The target is ribosome maturation factor RimP.

Target sequence: MNANENLTNLISAFLAPLGYEVVWLEAQVARERILRVYIDHLEEIPGRRIGIEDCVRVTKALDEPLDQDPHMGPEVEKIFKGTYELEVSSPGIDRPLRRAKDFERFAGREARVHVFRPLTADECGNSAYQAKNPRQKNFLGTVLGIAGEKLRLALSTGTPGKSRTGKSKDKAGSGTTNSAEEVTIPLPLISKANLEPRFDDFESSERELKS

Starting binder: GRRRSRSVRLDPLVPEPDADGRTVLFRVTATARLTDDDPDTVPLTLRLRPYRDDGRRVDVSDDPVRAELPVSAPGTTATVRVLLNGTVPVTVTL

The predicted pose of the binder on its target:
Amino acid sequence: MNANENLTNLISAFLAPLGYEVVWLEAQVARERILRVYIDHLEEIPGRRIGIEDCVRVTKALDEPLDQDPHMGPEVEKIFKGTYELEVSSPGIDRPLRRAKDFERFAGREARVHVFRPLTADECGNSAYQAKNPRQKNFLGTVLGIAGEKLRLALSTGTPGKSRTGKSKDKAGSGTTNSAEEVTIPLPLISKANLEPRFDDFESSERELKS
Amino acid sequence: GRRRSRSVRLDPLVPEPDADGRTVLFRVTATARLTDDDPDTVPLTLRLRPYRDDGRRVDVSDDPVRAELPVSAPGTTATVRVLLNGTVPVTVTL
């Protein structure tokens, strides 16, 4: 999937008994030296989010094993040759999607998917689309699920790569067209994927806070 | 063990209505550098910027917004001022 996949899996396995998983790992190594760990609750409970308390708990839990664990320590040393900042973060409403289970969990949701290189016709599973878009590396569409080692994605009817901040109006205007195209994307080729936020979903949460 | 600084980050997106009643998505990133293993409160620094591709002009102060919030309080909120043709308070739950 990306660099640091081994460290990501080691940290996630360590956090699992505490009820957390790692959804994404970032390392900044140049001017700023930051290991950023995006976490989520391991068990999916509607309405439960990662808050300050969870992030503080995870920073405390990771302090020793990042230095002392015979598997994590060396992986961190490959990235950082000295001091660094550990930053533990919530995933946000544009949550990273990393593993097959993430795409299965959020099937029916729109996601933005980036790949390391353009798809071949065979990988794409849609030779007509691939022929018209041979250099495409950024896909916006509805997650349909996983088939084999490939993500199934129903491409959005708009311009590829564009934000869908007006999605509810576009959806209403385009809901009956035959313009949706399906592609497949090999999971190992995905460099980054995130949920695409939608106004209606976020507005519902905000209205709840107003009460 | 190795010495390192520690911080926490909350990265919610917050919608805000515009002049024509549509919503503009903002990304609010709240960070705090930790100096204690078991803090009661955290000194959050908040950054607000438009979510990408929204096309709206939003003037945000260069000055960071600071809030001291309890660690264990569920539904912790902070108000961030956003300039959109004026001053519009935004409430963020962390």

Every structure and outcome here comes from computer prediction rather than measurement.

Q: Should the binder variant E16->A + L25->F be considered a predicted downgrade from the starting design?

A: No, an upgrade, and both edits carry forward. Binder L25 rests against target P197, whereas F25, in a shifted pose, meets target F199 and F202. Aromatic packing plausibly helps, though E16->A may contribute despite having no steady contact.

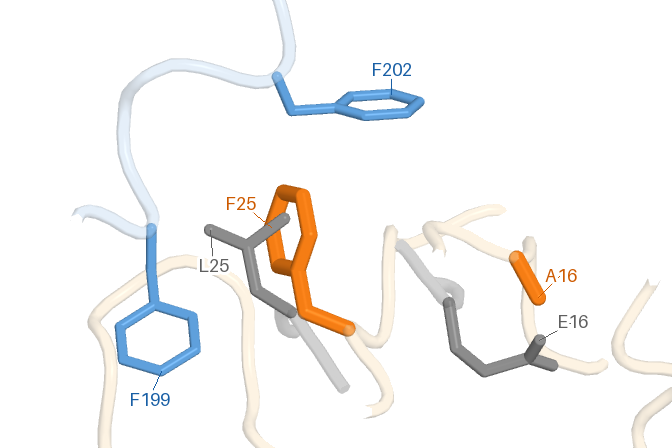
L25->F and E16->A with target F199 and F202; old side chains are gray, new ones orange and target residues blue. Each close-up shows one of several predicted models, with close polar atoms joined by dashes; the description keeps to bonds found in a majority of the models.

Q: Is R6->D + D38->N favourable or unfavourable for predicted binding?

A: Strongly unfavourable, so neither edit is kept. Binder D6 puts a negative charge beside target D63, while N38 gives up the salt bridge to target K60. Added repulsion and lost attraction probably compound each other.

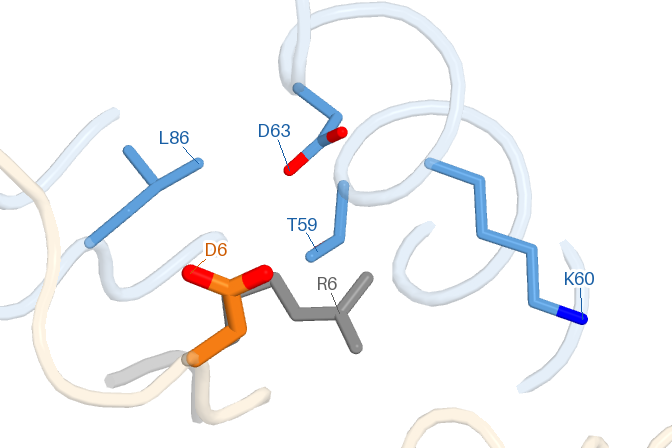
R6->D with target T59, K60, D63 and L86.

Q: If R3->A + R27->Q is introduced, what happens to modelled binding?

A: It decreases, and the pair is dropped. Binder Q27 still touches target I93 but loses arginine's salt bridge to target D94. Binder A3 settles against target Y84, while neighbouring R4 lets go of target D63. Either lost charge pair could matter.

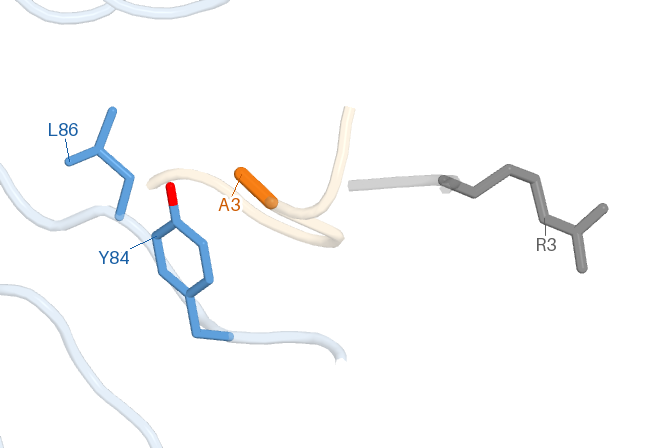
R3->A with target Y84 and L86.

Q: Is F25->N + D38->Q a predicted downgrade from the best design so far?

A: Yes, and it is discarded. The binder's small, polar N25 leaves target F199 and F202, its neutral Q38 loses the salt bridge to target K60, and the pose shifts. Amides seem poor substitutes for a ring and a charge here.

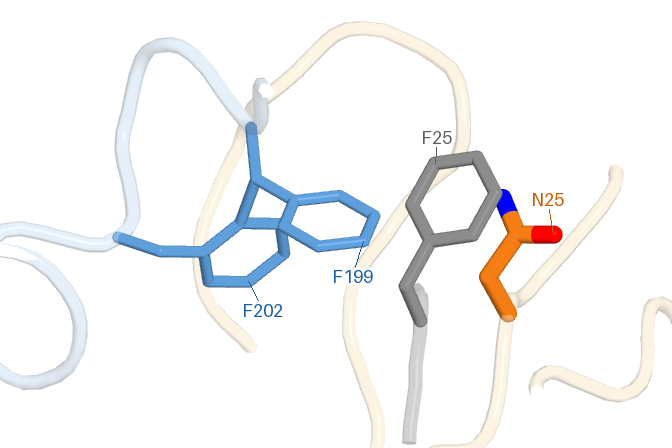
F25->N with target F199 and F202.

Q: Does D11->S + P15->L + L44->N favour or disfavour computed binding?

A: It strongly disfavours it and is set aside. Binder S11 keeps the backbone hydrogen bond to target S90 but leaves G92. Binder L15 reaches target F199 as binder L13 loses it, and N44 loses leucine's faint touch on target I52. The pose shifts, perhaps because a polar residue at 44 unsettles the binder's core.

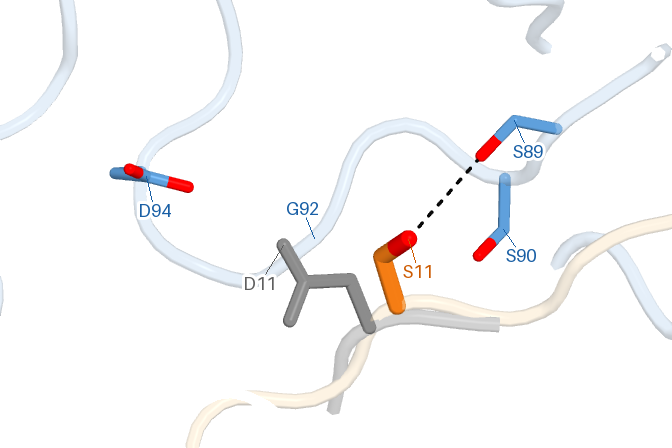
D11->S with target S89, S90, G92 and D94.

Q: What happens to predicted binding with V8->I + L44->W + L48->F?

A: It increases, making this the best design so far. Binder I8 retains valine's contacts with target C55 and V56, while the bulky W44 presses against target I52, as binder L94 now does. Fuller hydrophobic packing may explain the gain, although binder F48, with no steady target contact, could act through the fold.

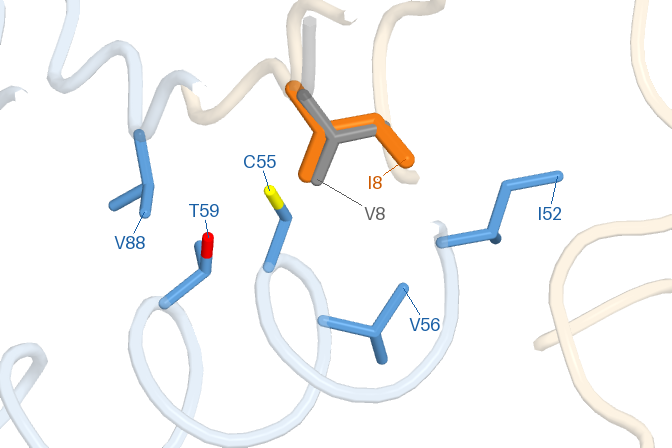
V8->I with target I52, C55, V56, T59 and V88.

Q: Should R9->N + D38->Y count as a downgrade in the predictions?

A: Yes, so it is not kept. Binder N9 preserves the backbone pairing and escapes the like charge of target R36, but loses a hydrogen bond to target Y38. The binder's new tyrosine hydrogen-bonds to target D63 but cannot form the salt bridge to K60. These trades apparently cost more than they return.

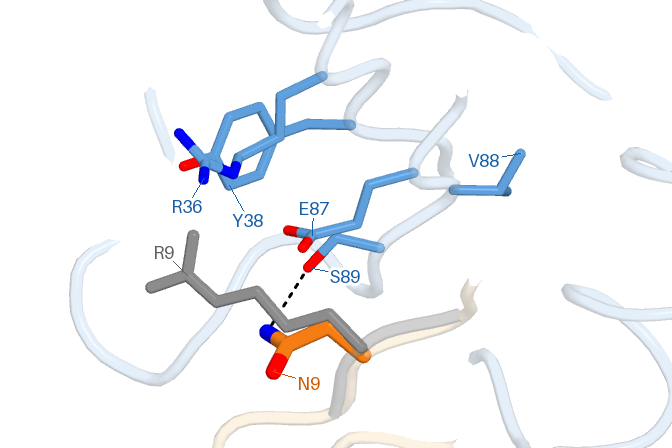
R9->N with target R36, Y38, E87, V88 and S89.

Q: Is I8->V + R9->I + L94->E favourable or unfavourable for modelled binding?

A: Very unfavourable, and it is dropped. Beforehand, binder I8 touches target C55 and V56, binder R9 lies along target E87 and S89, and binder L94 meets target I52. The variant cannot be placed reliably on the target, so there are no new contacts to explain the result.

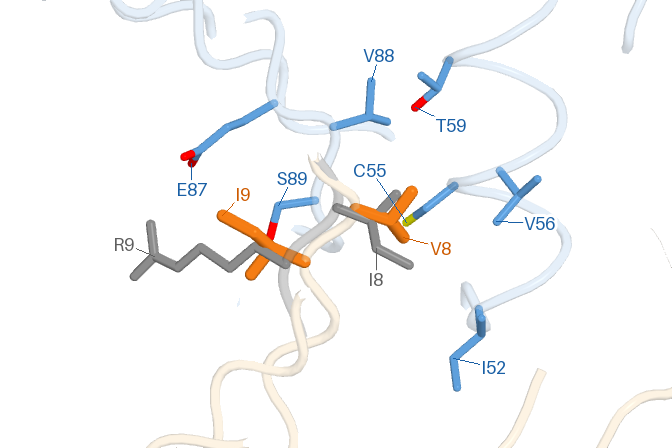
R9->I and I8->V with target I52, C55, V56, T59, E87, V88 and S89.

Q: If P17->V + W44->L + G75->R is introduced, how does predicted binding respond?

A: It increases, and all three edits carry forward. Binder L44 contacts target I52, so tryptophan is not required there. Binder V17 and R75 make no steady contact, and glycine's backbone hydrogen bond to target E53 disappears. The benefit may be indirect: binder R27, D38 and P39 gain packing against target F199, K60 and V56, respectively.

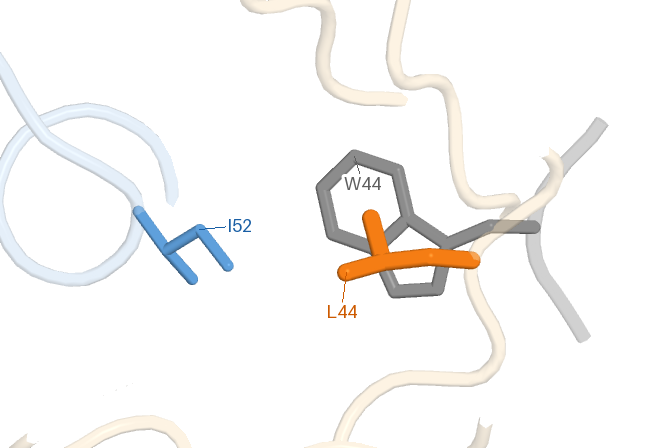
W44->L with target I52.

Q: Is R4->K + L34->M a computed downgrade from the best design so far?

A: Yes, and it is discarded. Binder R4 forms salt bridges with target D63 and D67 and hydrogen bonds with Y84 and the D63 backbone; lysine only grazes target Y84. Positive charge alone seems insufficient, though binder M34 also loses leucine's contact with target T59.

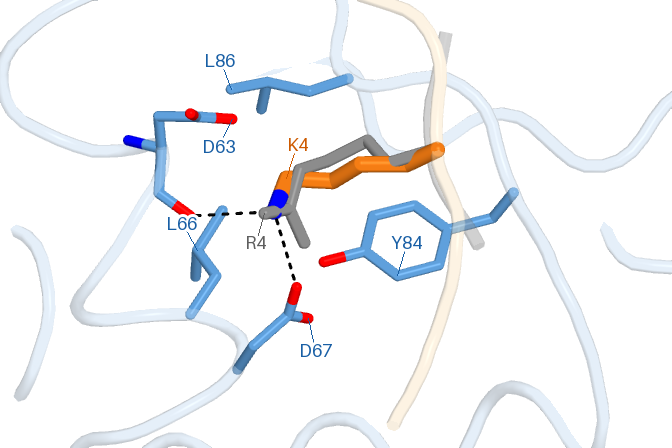
R4->K with target D63, L66, D67, Y84 and L86.

Q: Is S5->D + D38->E + P39->Y favourable or unfavourable for expected binding?

A: Unfavourable, so none is kept. Binder D5 lies against the acidic target E85 and loses a backbone hydrogen bond to target Y84, possibly fraying the strand pairing. Binder E38 loses target K60 despite keeping its charge, while Y39 touches target V56 as proline does.

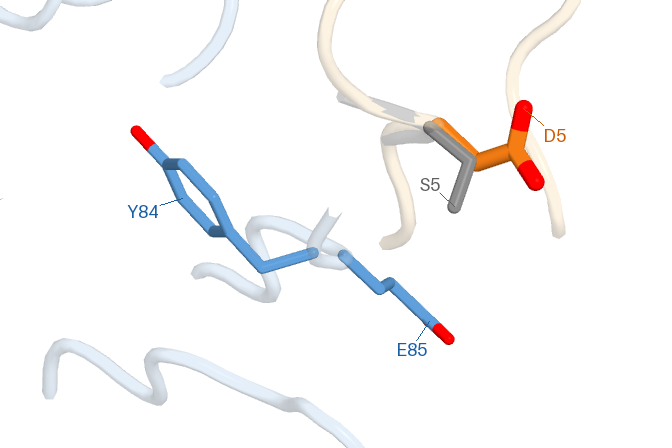
S5->D with target Y84 and E85.

Q: What does introducing R6->M + L13->A + P39->I do to modelled binding?

A: It lowers it, and the edits are dropped. Binder A13 keeps target I93 and F199 but no longer reaches F202, probably leaving that hydrophobic patch underfilled. Binder I39 loses proline's contact with target V56, while M6 keeps target T59 and adds D63.

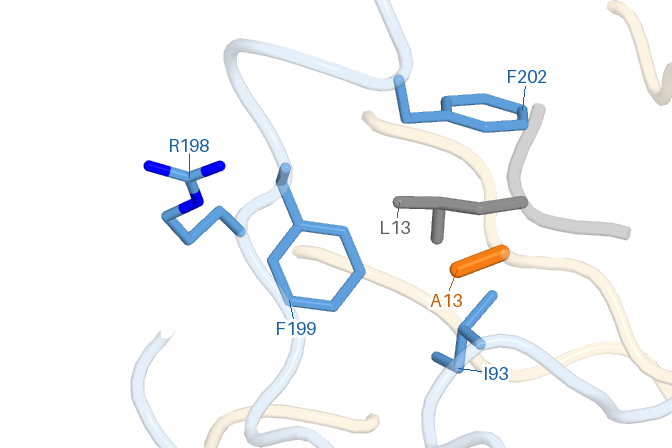
L13->A with target I93, R198, F199 and F202.

Q: Should R4->Y + L34->F + D38->Y be considered a predicted downgrade?

A: Yes, and it is set aside. Binder Y4 trades arginine's polar network for contact with target T83. Binder F34 keeps target V56 but loses T59, and binder Y38 leans on target V56 and K60 without a salt bridge. Aromatic bulk apparently cannot replace the charge pairs.

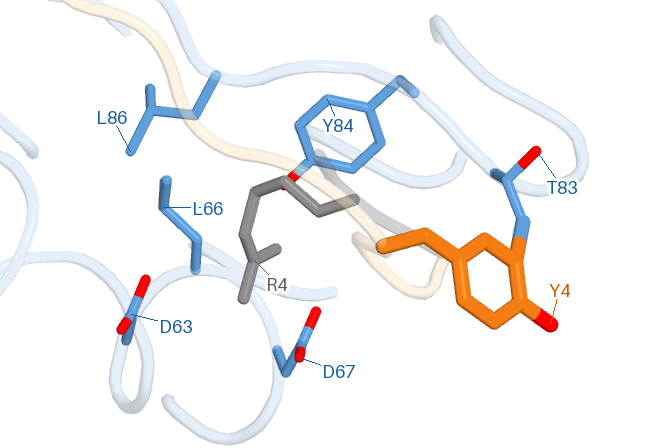
R4->Y with target D63, L66, D67, T83, Y84 and L86.

Q: Does R6->V + D38->E + L44->V favour or disfavour predicted binding?

A: It heavily disfavours it and is discarded. Binder E38 keeps the salt bridge to target K60 in this round, so the cause probably lies elsewhere. In a shifted pose, binder V6 meets target C55 and V56 instead of T59, the shorter V44 loses target I52, and binder R2 takes over R4's salt bridge to target D67.

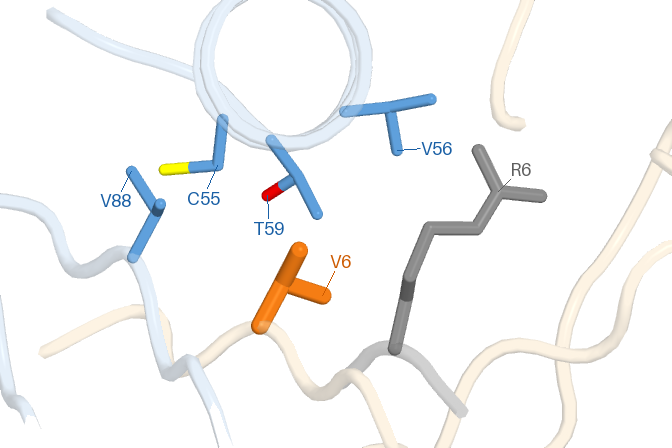
R6->V with target C55, V56, T59 and V88.

Q: With P39->I + V42->Q + R52->Y, what happens to computed binding?

A: It falls sharply, and nothing carries forward. Binder I39 still touches target V56, but Q42 loses valine's contact with target I52, and binder Y52 loses arginine's light touch on target F199. Placing a polar side chain by the hydrophobic target I52 is one plausible cause.

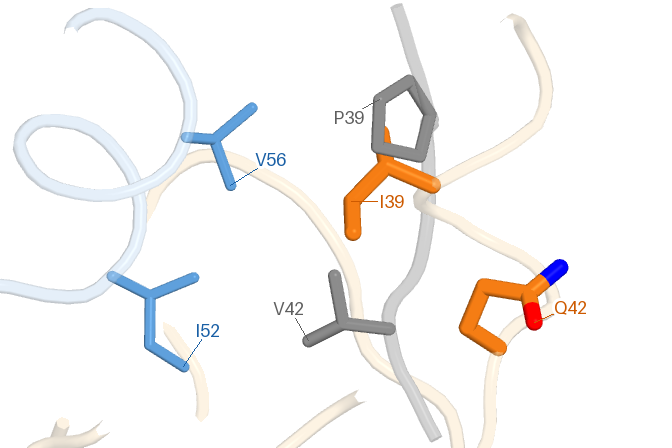
P39->I and V42->Q with target I52 and V56.

Q: Is R6->Q + D38->S a predicted downgrade from the best design so far?

A: Yes, and it is dropped. Binder Q6 keeps target T59 and adds a hydrogen bond to D63, but binder S38 loses target K60 altogether. The new bond seemingly does not repay the missing salt bridge.

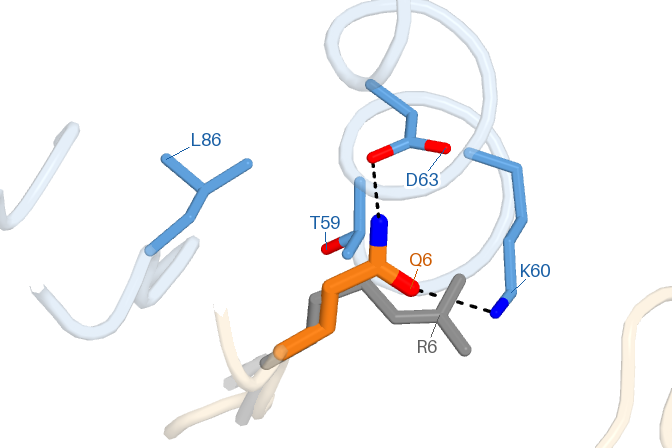
R6->Q with target T59, K60, D63 and L86.

The best design overall comes from round 9 and is predicted to bind far better than the start. It carries V8->I + E16->A + P17->V + L25->F + L48->F + G75->R.

Final binder: GRRRSRSIRLDPLVPAVDADGRTVFFRVTATARLTDDDPDTVPLTLRFRPYRDDGRRVDVSDDPVRAELPVSAPRTTATVRVLLNGTVPVTVTL

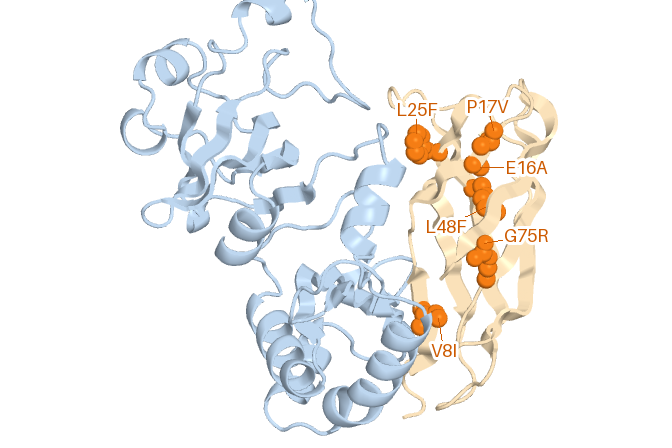
The final complex, with the target pale blue, the binder pale orange and side chains that differ from the start as orange spheres.

The predictions favour a binder whose residues 5, 7 and 9 pair backbone to backbone with the target from Y84 to S90. Around that strand they favour matched charges: arginine at binder position 4 for target D63 and D67, aspartate at 38 for target K60, and arginine at 27 for target D94. They also favour hydrophobic cover on two patches, with binder L13 and F25 against target F199 and F202, and binder I8, L10, P39, V42, L44 and L94 around target I52, C55 and V56.

Because every round combines edits, individual preferences remain inferences. With that caution, the predictions argue against replacing binder R4, R6, R9 or D38, placing acids at binder positions 5 or 6, shrinking L13 or L44, and making positions 25, 42 or 44 polar.